An arginine stands out at one edge of this site, at the far end of a helix whose exposed face is otherwise mostly small or aliphatic, and beside that helix lies a patch of aromatic side chains on strands. The target is a Dehydrogenase E1 component domain-containing protein, and the binder is a nanobody. Every structure and every effect on binding described here is computed, and none has been measured.

Target sequence: MTKEKLINFEKDIAKLFEQAKIPYPVHLSGGNEEQLIKIFKKIKKRDYIFSTHRSHYHYLLKGGNPERLKKMILEGKSMHVFNKKFNFLSSSIVAGTCSIAAGVALALKRKKTKRHVWCFIGDGAEDSGHFYEAVKYVNGHKLPCTFIIEDNNRSVETPKIARYGRAKVKWPGCVKRYRYNPTYPHVGIGKWVELCGKKVGGSSF

Starting nanobody: QVQLVETGGGLVQPGGSLRLSCTASGFTIKGLPATWYRQAPGKQRELVAVIVEQFDIINYTDSVRGRFTISRDNTKNMVYLQMNSLKPEDTAVYYCNVFSVGSWGQGTQVTVSS

This is the structural model for those sequences.
Amino acid sequence: MTKEKLINFEKDIAKLFEQAKIPYPVHLSGGNEEQLIKIFKKIKKRDYIFSTHRSHYHYLLKGGNPERLKKMILEGKSMHVFNKKFNFLSSSIVAGTCSIAAGVALALKRKKTKRHVWCFIGDGAEDSGHFYEAVKYVNGHKLPCTFIIEDNNRSVETPKIARYGRAKVKWPGCVKRYRYNPTYPHVGIGKWVELCGKKVGGSSF
Amino acid sequence: QVQLVETGGGLVQPGGSLRLSCTASGFTIKGLPATWYRQAPGKQRELVAVIVEQFDIINYTDSVRGRFTISRDNTKNMVYLQMNSLKPEDTAVYYCNVFSVGSWGQGTQVTVSS
């Protein structure tokens, strides 16, 4: 999966959304293609992926079929995806993801496999008590799990450090971060489209 | 509203048994991974058991392996933790979590003492 193929996939979905052919909220990826391609070079086929509501690139880079993903998006099923063939789960709620990822990593360590768990989270979710507790557990038990914070750089006017007093929080080595500038808004394409007399898209879903 | 409610805790003597229940409302648990965690006084919350049917994984922390069993009933929308051969060290508040839920509930207190 190349950078161009990732971008073109999301452009096709964005066009379908603009044409009101997707009657559901959609969370488009964009601006993080190179960072994710680099990260997924480290991810083995038999590793486990716990993804977010913005999961299209994770699914495709893990080896998911683009036409199957497009079908799931058209059917409103893309925010909670499971695929056992390549060990992939996505959820719109990060707290459930982190605690489950830690449990799977414990199972992998106990079986003494070389498989790894990769758990993606948004930068807003890193303030969750569930995330902090999962990180402590994974780090303290040396579990085969890496949490990847996807920092979208959108809130530069109100730094989280200044707002929450976490300027000195240092994550252990099982937590990684990358930054990117998103090319799509949080939901949809940044404007409302009408479907069956109801507006879909914009923000605040 | 999405909610998880833990029940079935109580006071039990060492060697006794309890069955904890986790009732989900506002969503369906079928096909979703689930965990049990516990928090003893003065300690951090720790993993007890995990079930991920999608990956054929059922696992337990070492201190409870062979004594506790995680299971579910999708028709009743419930997750269970069967706890046998209880020890004073199992005294804690027990919490369930399910893949789609982003917060801990109030939990259920388990107290093992003679």
């Amino acid at each position: 999966m190349t950078k161009e193929k990732l971008i073109n996939f999301e452009k096709d979905i964005a066009k379908l959304f603009e044409q009101a052919k997707i009657p559901y909220p959609v969370h488009l990826s964009g601006g993080n293609e190179e960072q994710l391609i680099k990260i997924f070079k480290k991810i083995k086929k038999r590793d486990y992926i716990f993804s977010t509501h913005r999961s299209h690139y994770h699914y495709l880079l893990k080896g998911g079929n683009p036409e199957r993903l497009k079908k799931m998006i058209l059917e409103g099923k893309s925010m909670h995806v499971f695929n056992k063939k390549f060990n992939f789960l996505s959820s719109s709620i990060v707290a459930g993801t982190c605690s489950i990822a830690a449990g799977v990593a414990l199972a992998l360590k106990r079986k003494k496999t070389k498989r790894h768990v990769w758990c993606f989270i948004g930068d807003g979710a890193e303030d969750s008590g569930h995330f902090y507790e999962a990180v402590k557990y994974v780090n303290g038990h040396k579990l085969p799990c890496t949490f990847i914070i996807e920092d979208n750089n959108r809130s530069v006017e109100t730094p989280k450090i200044a707002r929450y007093g976490r300027a000195k929080v240092k994550w252990p080595g099982c937590v990684k971060r990358y930054r990117y500038n998103p090319t799509y808004p949080h939901v949809g394409i940044g404007k409302w489209v009408e479907l069956c007399g109801k507006k879909v898209g914009g923000s605040s879903f | 509203q999405v909610q998880l409610v833990e029940t079935g805790g109580g006071l039990v003597q060492p060697g006794g048994s309890l069955r904890l229940s986790c009732t989900a409302s506002g969503f369906t648990i079928k096909g979703l991974p689930a965990t049990w965690y516990r928090q003893a006084p003065g300690k951090q919350r720790e993993l007890v058991a995990v079930i991920v049917e999608q990956f054929d994984i059922i696992n337990y922390t070492d201190s409870v392996r062979g004594r506790f069993t995680i299971s579910r009933d999708n028709t009743k929308n419930m997750v269970y933790l069967q706890m046998n051969s209880l020890k004073p060290e199992d005294t804690a508040v027990y919490y369930c979590n399910v893949f789609s839920v982003g917060s801990w509930g109030q939990g259920t207190q388990v107290t093992v003492s003679s």

Residues are numbered sequentially along each chain, without an antibody numbering scheme. In the starting model, the nanobody's framework and CDR2 lie along the target helix that runs from S99 to that arginine, R110. The binder's P33, F55 and F99 cover the neighboring strands around target F50 and L89, while its R45 and W104 meet target E133 on a second helix. Each mutant is built on and compared with the template, meaning the best design so far.

A34F + S100N + G102L scores level with the starting template. Binder position 34 only grazes target I100, whether it holds alanine or phenylalanine. The CDR3 mutations do more: the new N100 hydrogen-bonds to target H80 and S91, and L102 rests against target I93 while its backbone bonds to target H130, where the original serine and glycine make only glancing contact. These additions bring no net predicted gain, for reasons the contacts do not reveal, and the template stays.

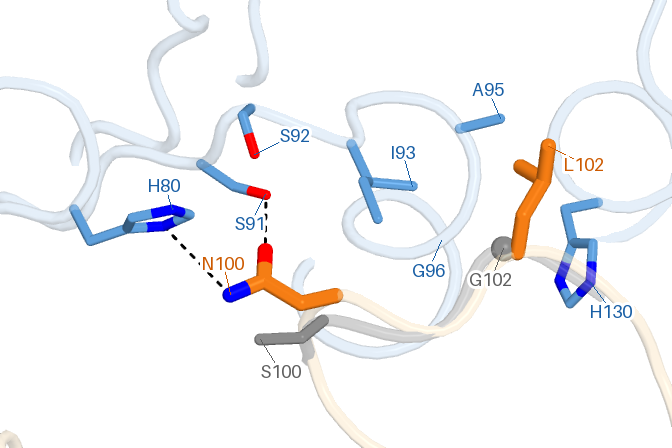
G102L and S100N near target H80, S91, I93 and H130, with old side chains in gray, new ones in orange and target residues in blue. The close-ups each come from a single predicted structure, whose polar contacts are dashed; the text counts only contacts that most of the models share.

P33Y + T35S + S103F is strongly disfavored by the calculation. In the template, binder P33 sits against target L89 and I100, binder T35 also leans on I100, and binder S103 just brushes target H130. The mutant cannot be placed reliably on the target, so there are no new contacts to read. Replacing a compact proline with tyrosine while trimming the nearby threonine could spoil the fit around target I100, but the three mutations cannot be separated here.

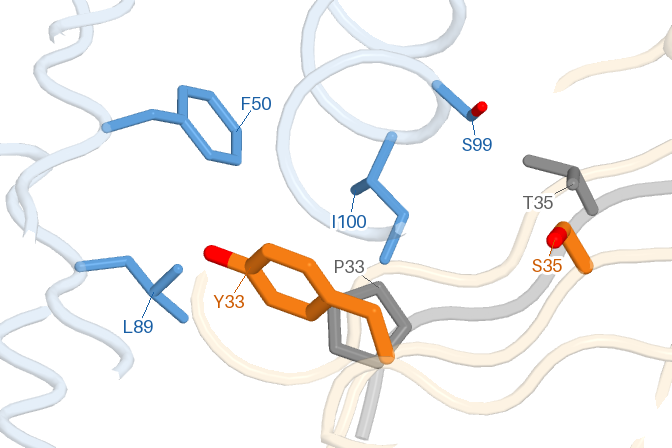
P33Y and T35S with target F50, L89, S99 and I100.

G102S makes no appreciable difference to the calculation. The binder's glycine lies lightly against target I93, A95, G96 and H130, and serine keeps those faint contacts while also approaching target S128. Elsewhere, binder Q44 loses its hydrogen bond to target K136 and binder Q54 comes off target L89. There seems to be room for a small polar side chain, though it finds no firm partner, and the glycine is retained.

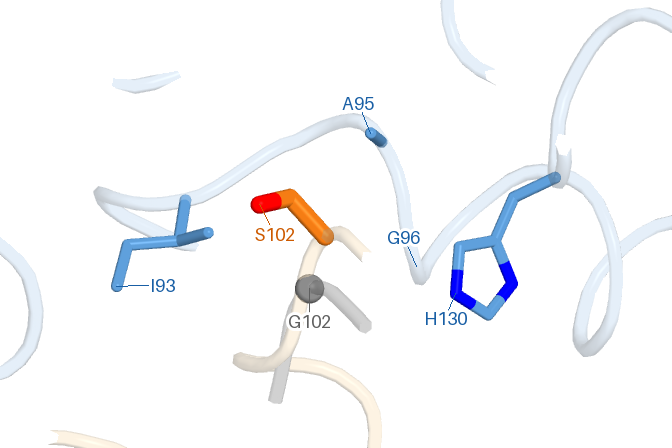
G102S beside target I93, A95, G96 and H130.

G102I, at the same position, scores below the template. The glycine's light contacts around target I93 and H130 give way to a complex too uncertain to interpret. Size alone is an unlikely explanation, since leucine is tolerated here, albeit alongside two other mutations. Isoleucine branches right next to the backbone, and that may restrict CDR3 in a way that glycine, serine and leucine do not.

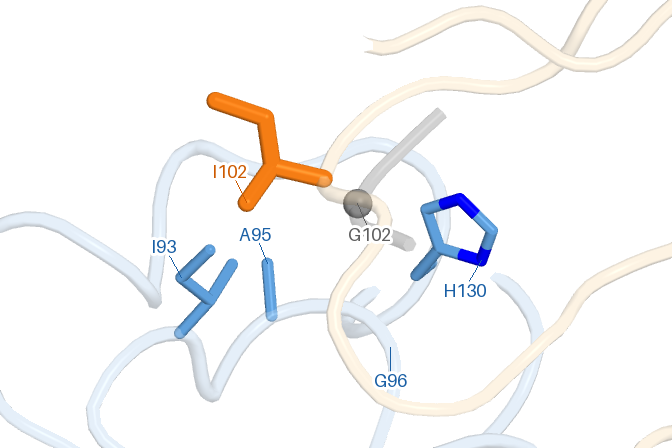
G102I and the surrounding target residues I93, A95, G96 and H130.

The calculation disfavors F55G, a mutation in CDR2. The template's phenylalanine nestles among target Y48, F50, N87, F88 and L89, a largely aromatic and hydrophobic surface well suited to a flat nonpolar ring. Glycine removes the whole side chain, and the prediction no longer settles on a binding mode. Lost packing is the simplest reading, although a more flexible loop could contribute too.

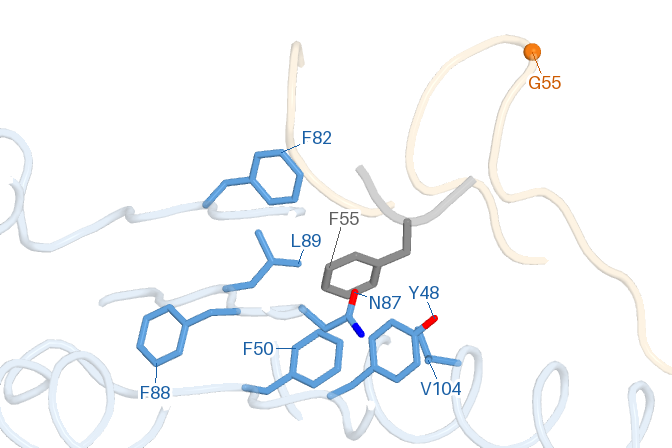
F55G, with the mutant laid onto the earlier design's pose, among target Y48, F50, N87, F88 and L89.

With N59Y, the design scores about the same as the template. The binder's asparagine touches target A107 and hydrogen-bonds to target R110; tyrosine does both and also lays its ring against target L106 and R110. In exchange, binder Y60 loses its backbone hydrogen bond to that arginine, binder R65 stops leaning on it, and binder Q54 leaves target L89. Gains and losses may simply cancel, and the mutation is not kept.

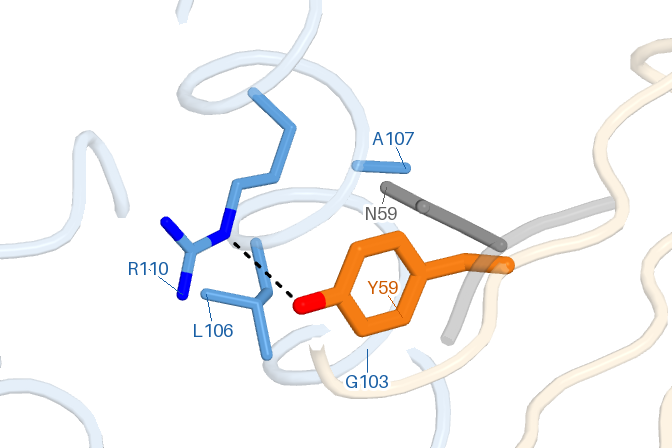
N59Y against target G103, L106, A107 and R110.

N59D scores above the template and is carried forward. Aspartate is almost the same shape as asparagine and keeps the contact with target A107, but it now lies against target R110 and forms a salt bridge in place of the neutral hydrogen bond. Binder D62 gives up its own salt bridge to R110, binder Y60 loses its backbone bond there, and binder Q54 again parts from target L89. Since tyrosine adds packing without benefit, the likely advantage is a negative charge placed directly beside the arginine.

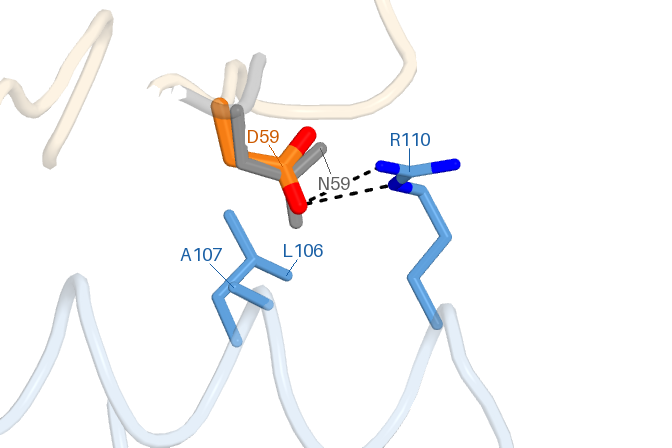
N59D with target L106, A107 and R110.

On the template that now contains D59, I57Y is heavily disfavored. The binder's isoleucine rests on target V104, an aliphatic contact on the face of the helix. With tyrosine, no dependable arrangement of the two proteins emerges. A long, rigid ring with a polar tip probably cannot fit where the shorter isoleucine lies.

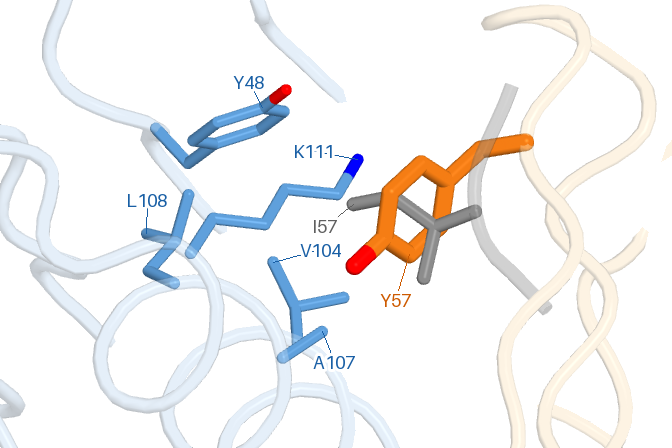
I57Y near target Y48, V104, A107, L108 and K111.

V101R is neither favored nor disfavored. The binder's valine only skims target I93 and G96, and arginine does the same with an added faint touch on target F205. Binder F55 loses contact with target F82, and binder T61 loses a hydrogen bond to target Y137, at no evident net cost. That such different side chains score alike suggests a peripheral position, and valine stays.

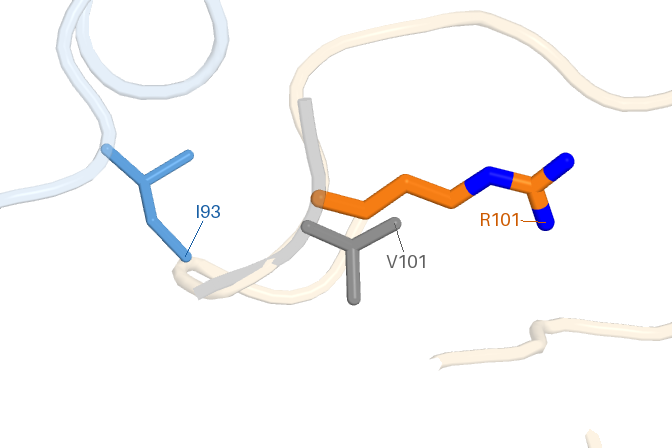
V101R next to target I93.

D56N leaves the predicted binding essentially unchanged. The binder's aspartate forms a salt bridge with target K84, whereas asparagine loses it and merely comes near target K111. Exposed ion pairs often contribute little because water solvates both partners well, which may be the case here. The template keeps D56, but the comparison with position 59 is useful: salt bridges in the same model need not carry the same weight.

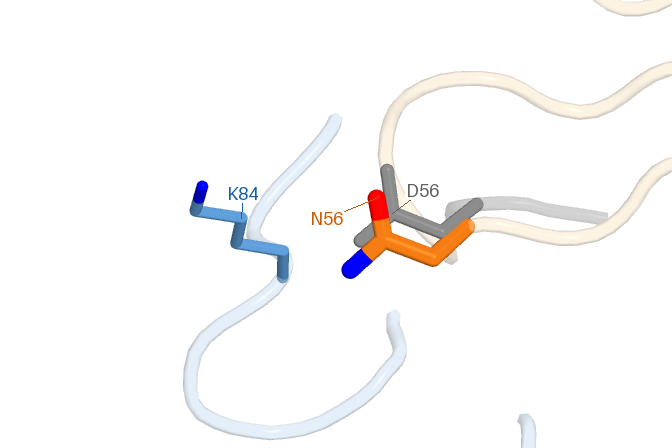
D56N and target K84.

V50I scores below the template. The binder's valine sits over target G103, where the lack of a side chain lets the nanobody come close to the helix. Isoleucine keeps that contact and reaches target I100 and V104 as well, yet binder D59 no longer packs against target R110, and the hydrogen bond from binder T61 to target Y137 disappears. The extra carbon may act as a wedge, making more local contact while disturbing the fit farther along.

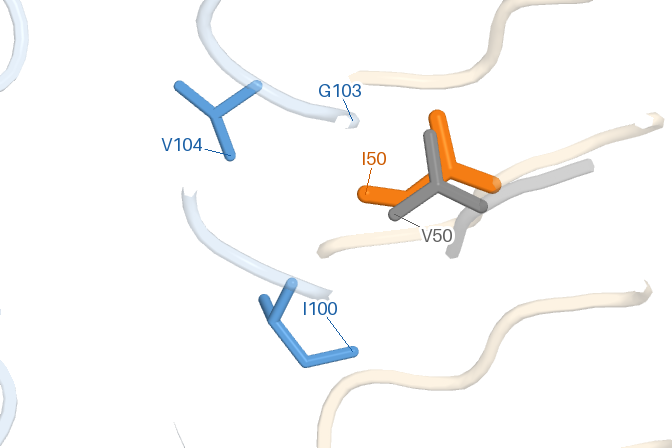
V50I over target I100, G103 and V104.

F55E falls far below the template in the calculation. In this template the binder's ring lies against target Y48, F50, F82 and N87, and with glutamate the model finds no trustworthy placement. A carboxylate would have to shed water to enter that aromatic patch and could not replace the ring's packing. The nearby positive charge of target K84 apparently does not make up for this.

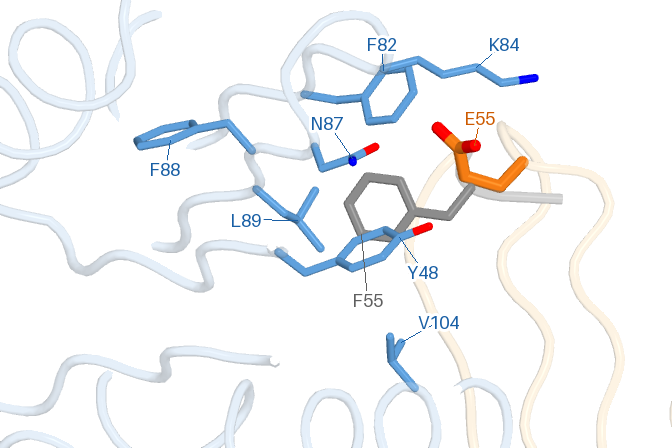
F55E, with the mutant laid onto the earlier design's pose, beside target Y48, F82, K84 and N87.

The combination V50N + I57F + G102M is also strongly disfavored. It replaces the binder's contacts with target G103 and V104, made by V50 and I57 respectively, and fills out a glycine that scarcely meets target I93 and H130. The resulting complex is too uncertain to inspect. A polar amide against the helix and an aromatic ring at binder position 57 are both plausible liabilities, the latter echoing I57Y, but no single mutation can be blamed.

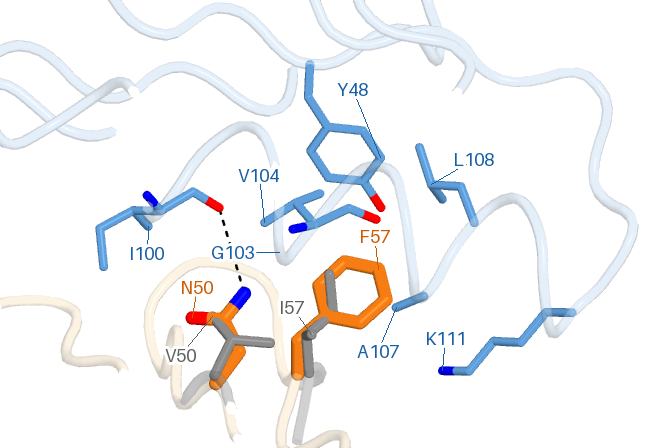
I57F and V50N with target Y48, I100, G103, V104 and A107.

V52I scores far below the template. The binder's valine makes only marginal contact with target I100 and V104, yet adding one carbon leaves the nanobody without a well-defined position on the target. The contacts do not explain so large an effect. One possibility is that the valine helps shape CDR2 in a space with no room to spare, so a lightly touching residue is not necessarily free to change.

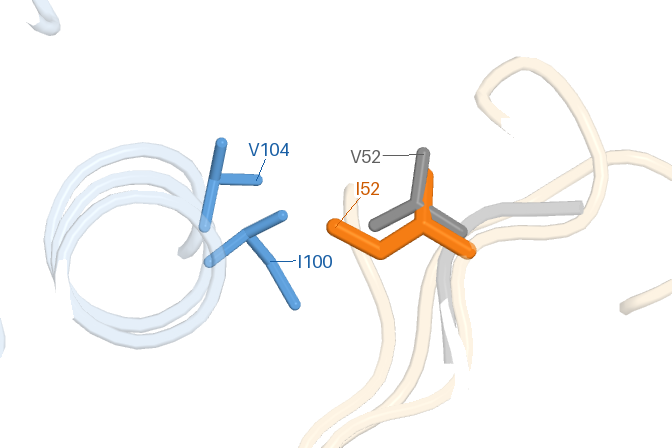
V52I facing target I100 and V104.

F99L is favored by the calculation and joins N59D in the template. The binder's phenylalanine lies on target L89, S90, S91 and T97; leucine lets go of S90 and keeps the rest. Across the interface, binder I57 gains a contact with target A107. A smaller, more adaptable hydrophobic side chain in CDR3 may allow the nanobody to settle better along the helix, even though the mutated residue itself touches less.

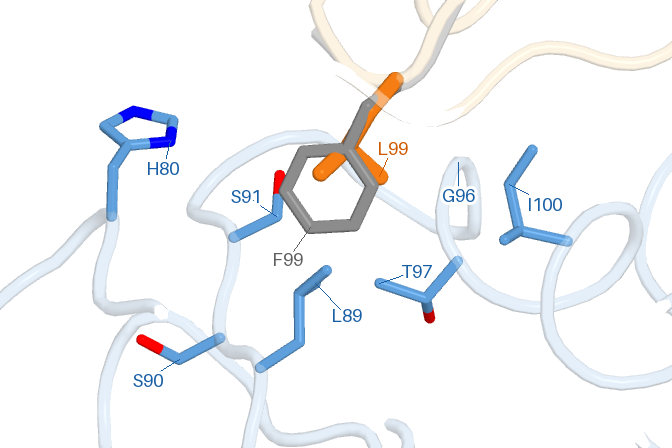
F99L among target L89, S90, S91, T97 and I100.

Against this updated template, F55I is disfavored by a wide margin. The binder's phenylalanine contacts target Y48, F82 and N87, while isoleucine holds on to Y48, picks up target V104 and loses F82 and N87. Hydrophobicity alone thus appears insufficient. Taken with the glycine and glutamate mutants, this suggests that the patch calls for the reach and flat face of an aromatic ring.

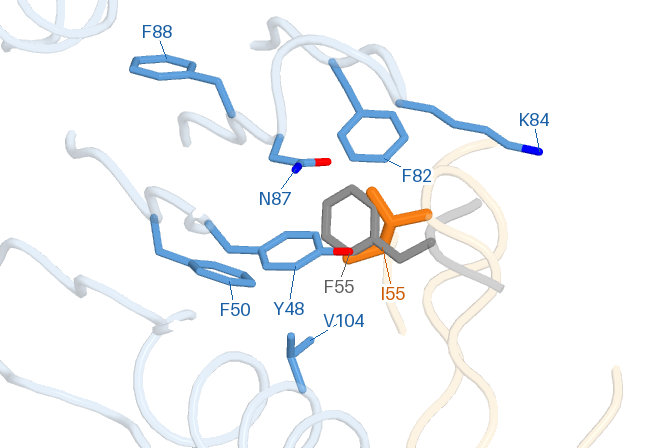
F55I with target Y48, F50, F82, N87 and V104.

P33F scores far lower than the template. The binder's proline fits against target L89 and I100, but phenylalanine turns up against target S99, A102, G103 and Y137, because the whole nanobody is docked differently. Those new contacts therefore belong to another, poorer arrangement. The ring probably cannot be accommodated where the proline sits, which would also fit the earlier mutant containing P33Y.

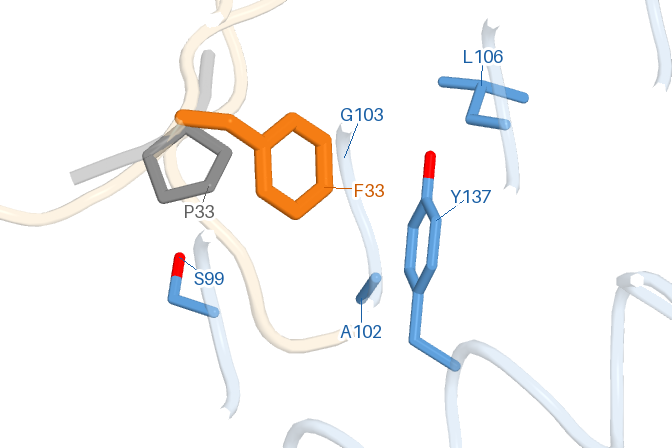
P33F, with the old binder laid onto the new pose, near target S99, A102, G103, L106 and Y137.

G31D + S100G + S103E scores above the template, and all three mutations are kept. Binder G31 has no steady partner, and the aspartate replacing it just reaches target F82. Binder positions 100 and 103 remain in slight contact with target I93 and H130, respectively. The clearer changes are indirect: binder P33 now meets target F82, and binder F55 meets target K84. A small adjustment of the loops or the added negative charge could be responsible, but neither acid forms a salt bridge and no mutation is tested alone.

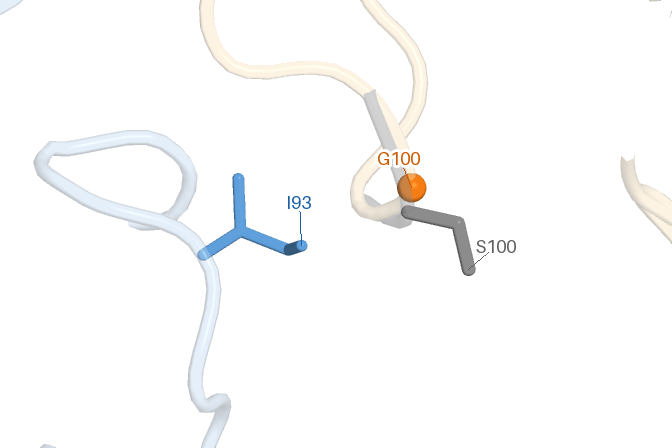
S100G beside target I93.

That mutant is the best design overall. It carries G31D + N59D + F99L + S100G + S103E, scores far above the starting nanobody, and has a confidently predicted interface.

Final nanobody: QVQLVETGGGLVQPGGSLRLSCTASGFTIKDLPATWYRQAPGKQRELVAVIVEQFDIIDYTDSVRGRFTISRDNTKNMVYLQMNSLKPEDTAVYYCNVLGVGEWGQGTQVTVSS

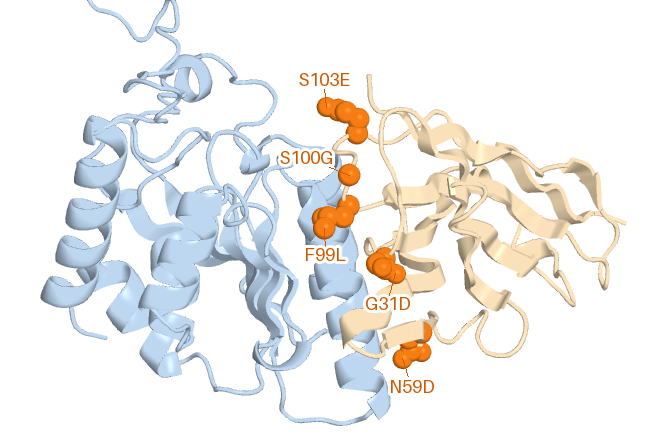
The whole final complex, with the target in pale blue, the binder in pale orange and the side chains that differ from the start as orange spheres.

What the predictions favor against this target is a closely fitted hydrophobic center with polar contacts around it. Binder position 55 does best with phenylalanine against target Y48, F82 and N87. Around target I100, G103 and V104, the preference is for compact side chains: proline at binder position 33, valines at 50 and 52, and isoleucine at 57. Leucine is favored over phenylalanine at binder position 99, against target L89, S91 and T97, and aspartate at binder position 59 pairs with target R110. The modelled interface also rests on binder Y37 and N97 bonding to target S99, binder R45 and W104 engaging target E133, and binder L47 lying on target G103, L106 and Y137, though no mutant tests these.

The predictions argue against extra bulk at binder positions 33, 50, 52 and 57, even a single carbon on either valine, against giving up the ring at 55, and against isoleucine at 102. Binder positions 56 and 101 look more forgiving, and D31, G100 and E103 are supported only as a set. Across this site, the calculation favors side chains that preserve the close fit along the helix over ones that merely touch more of the target.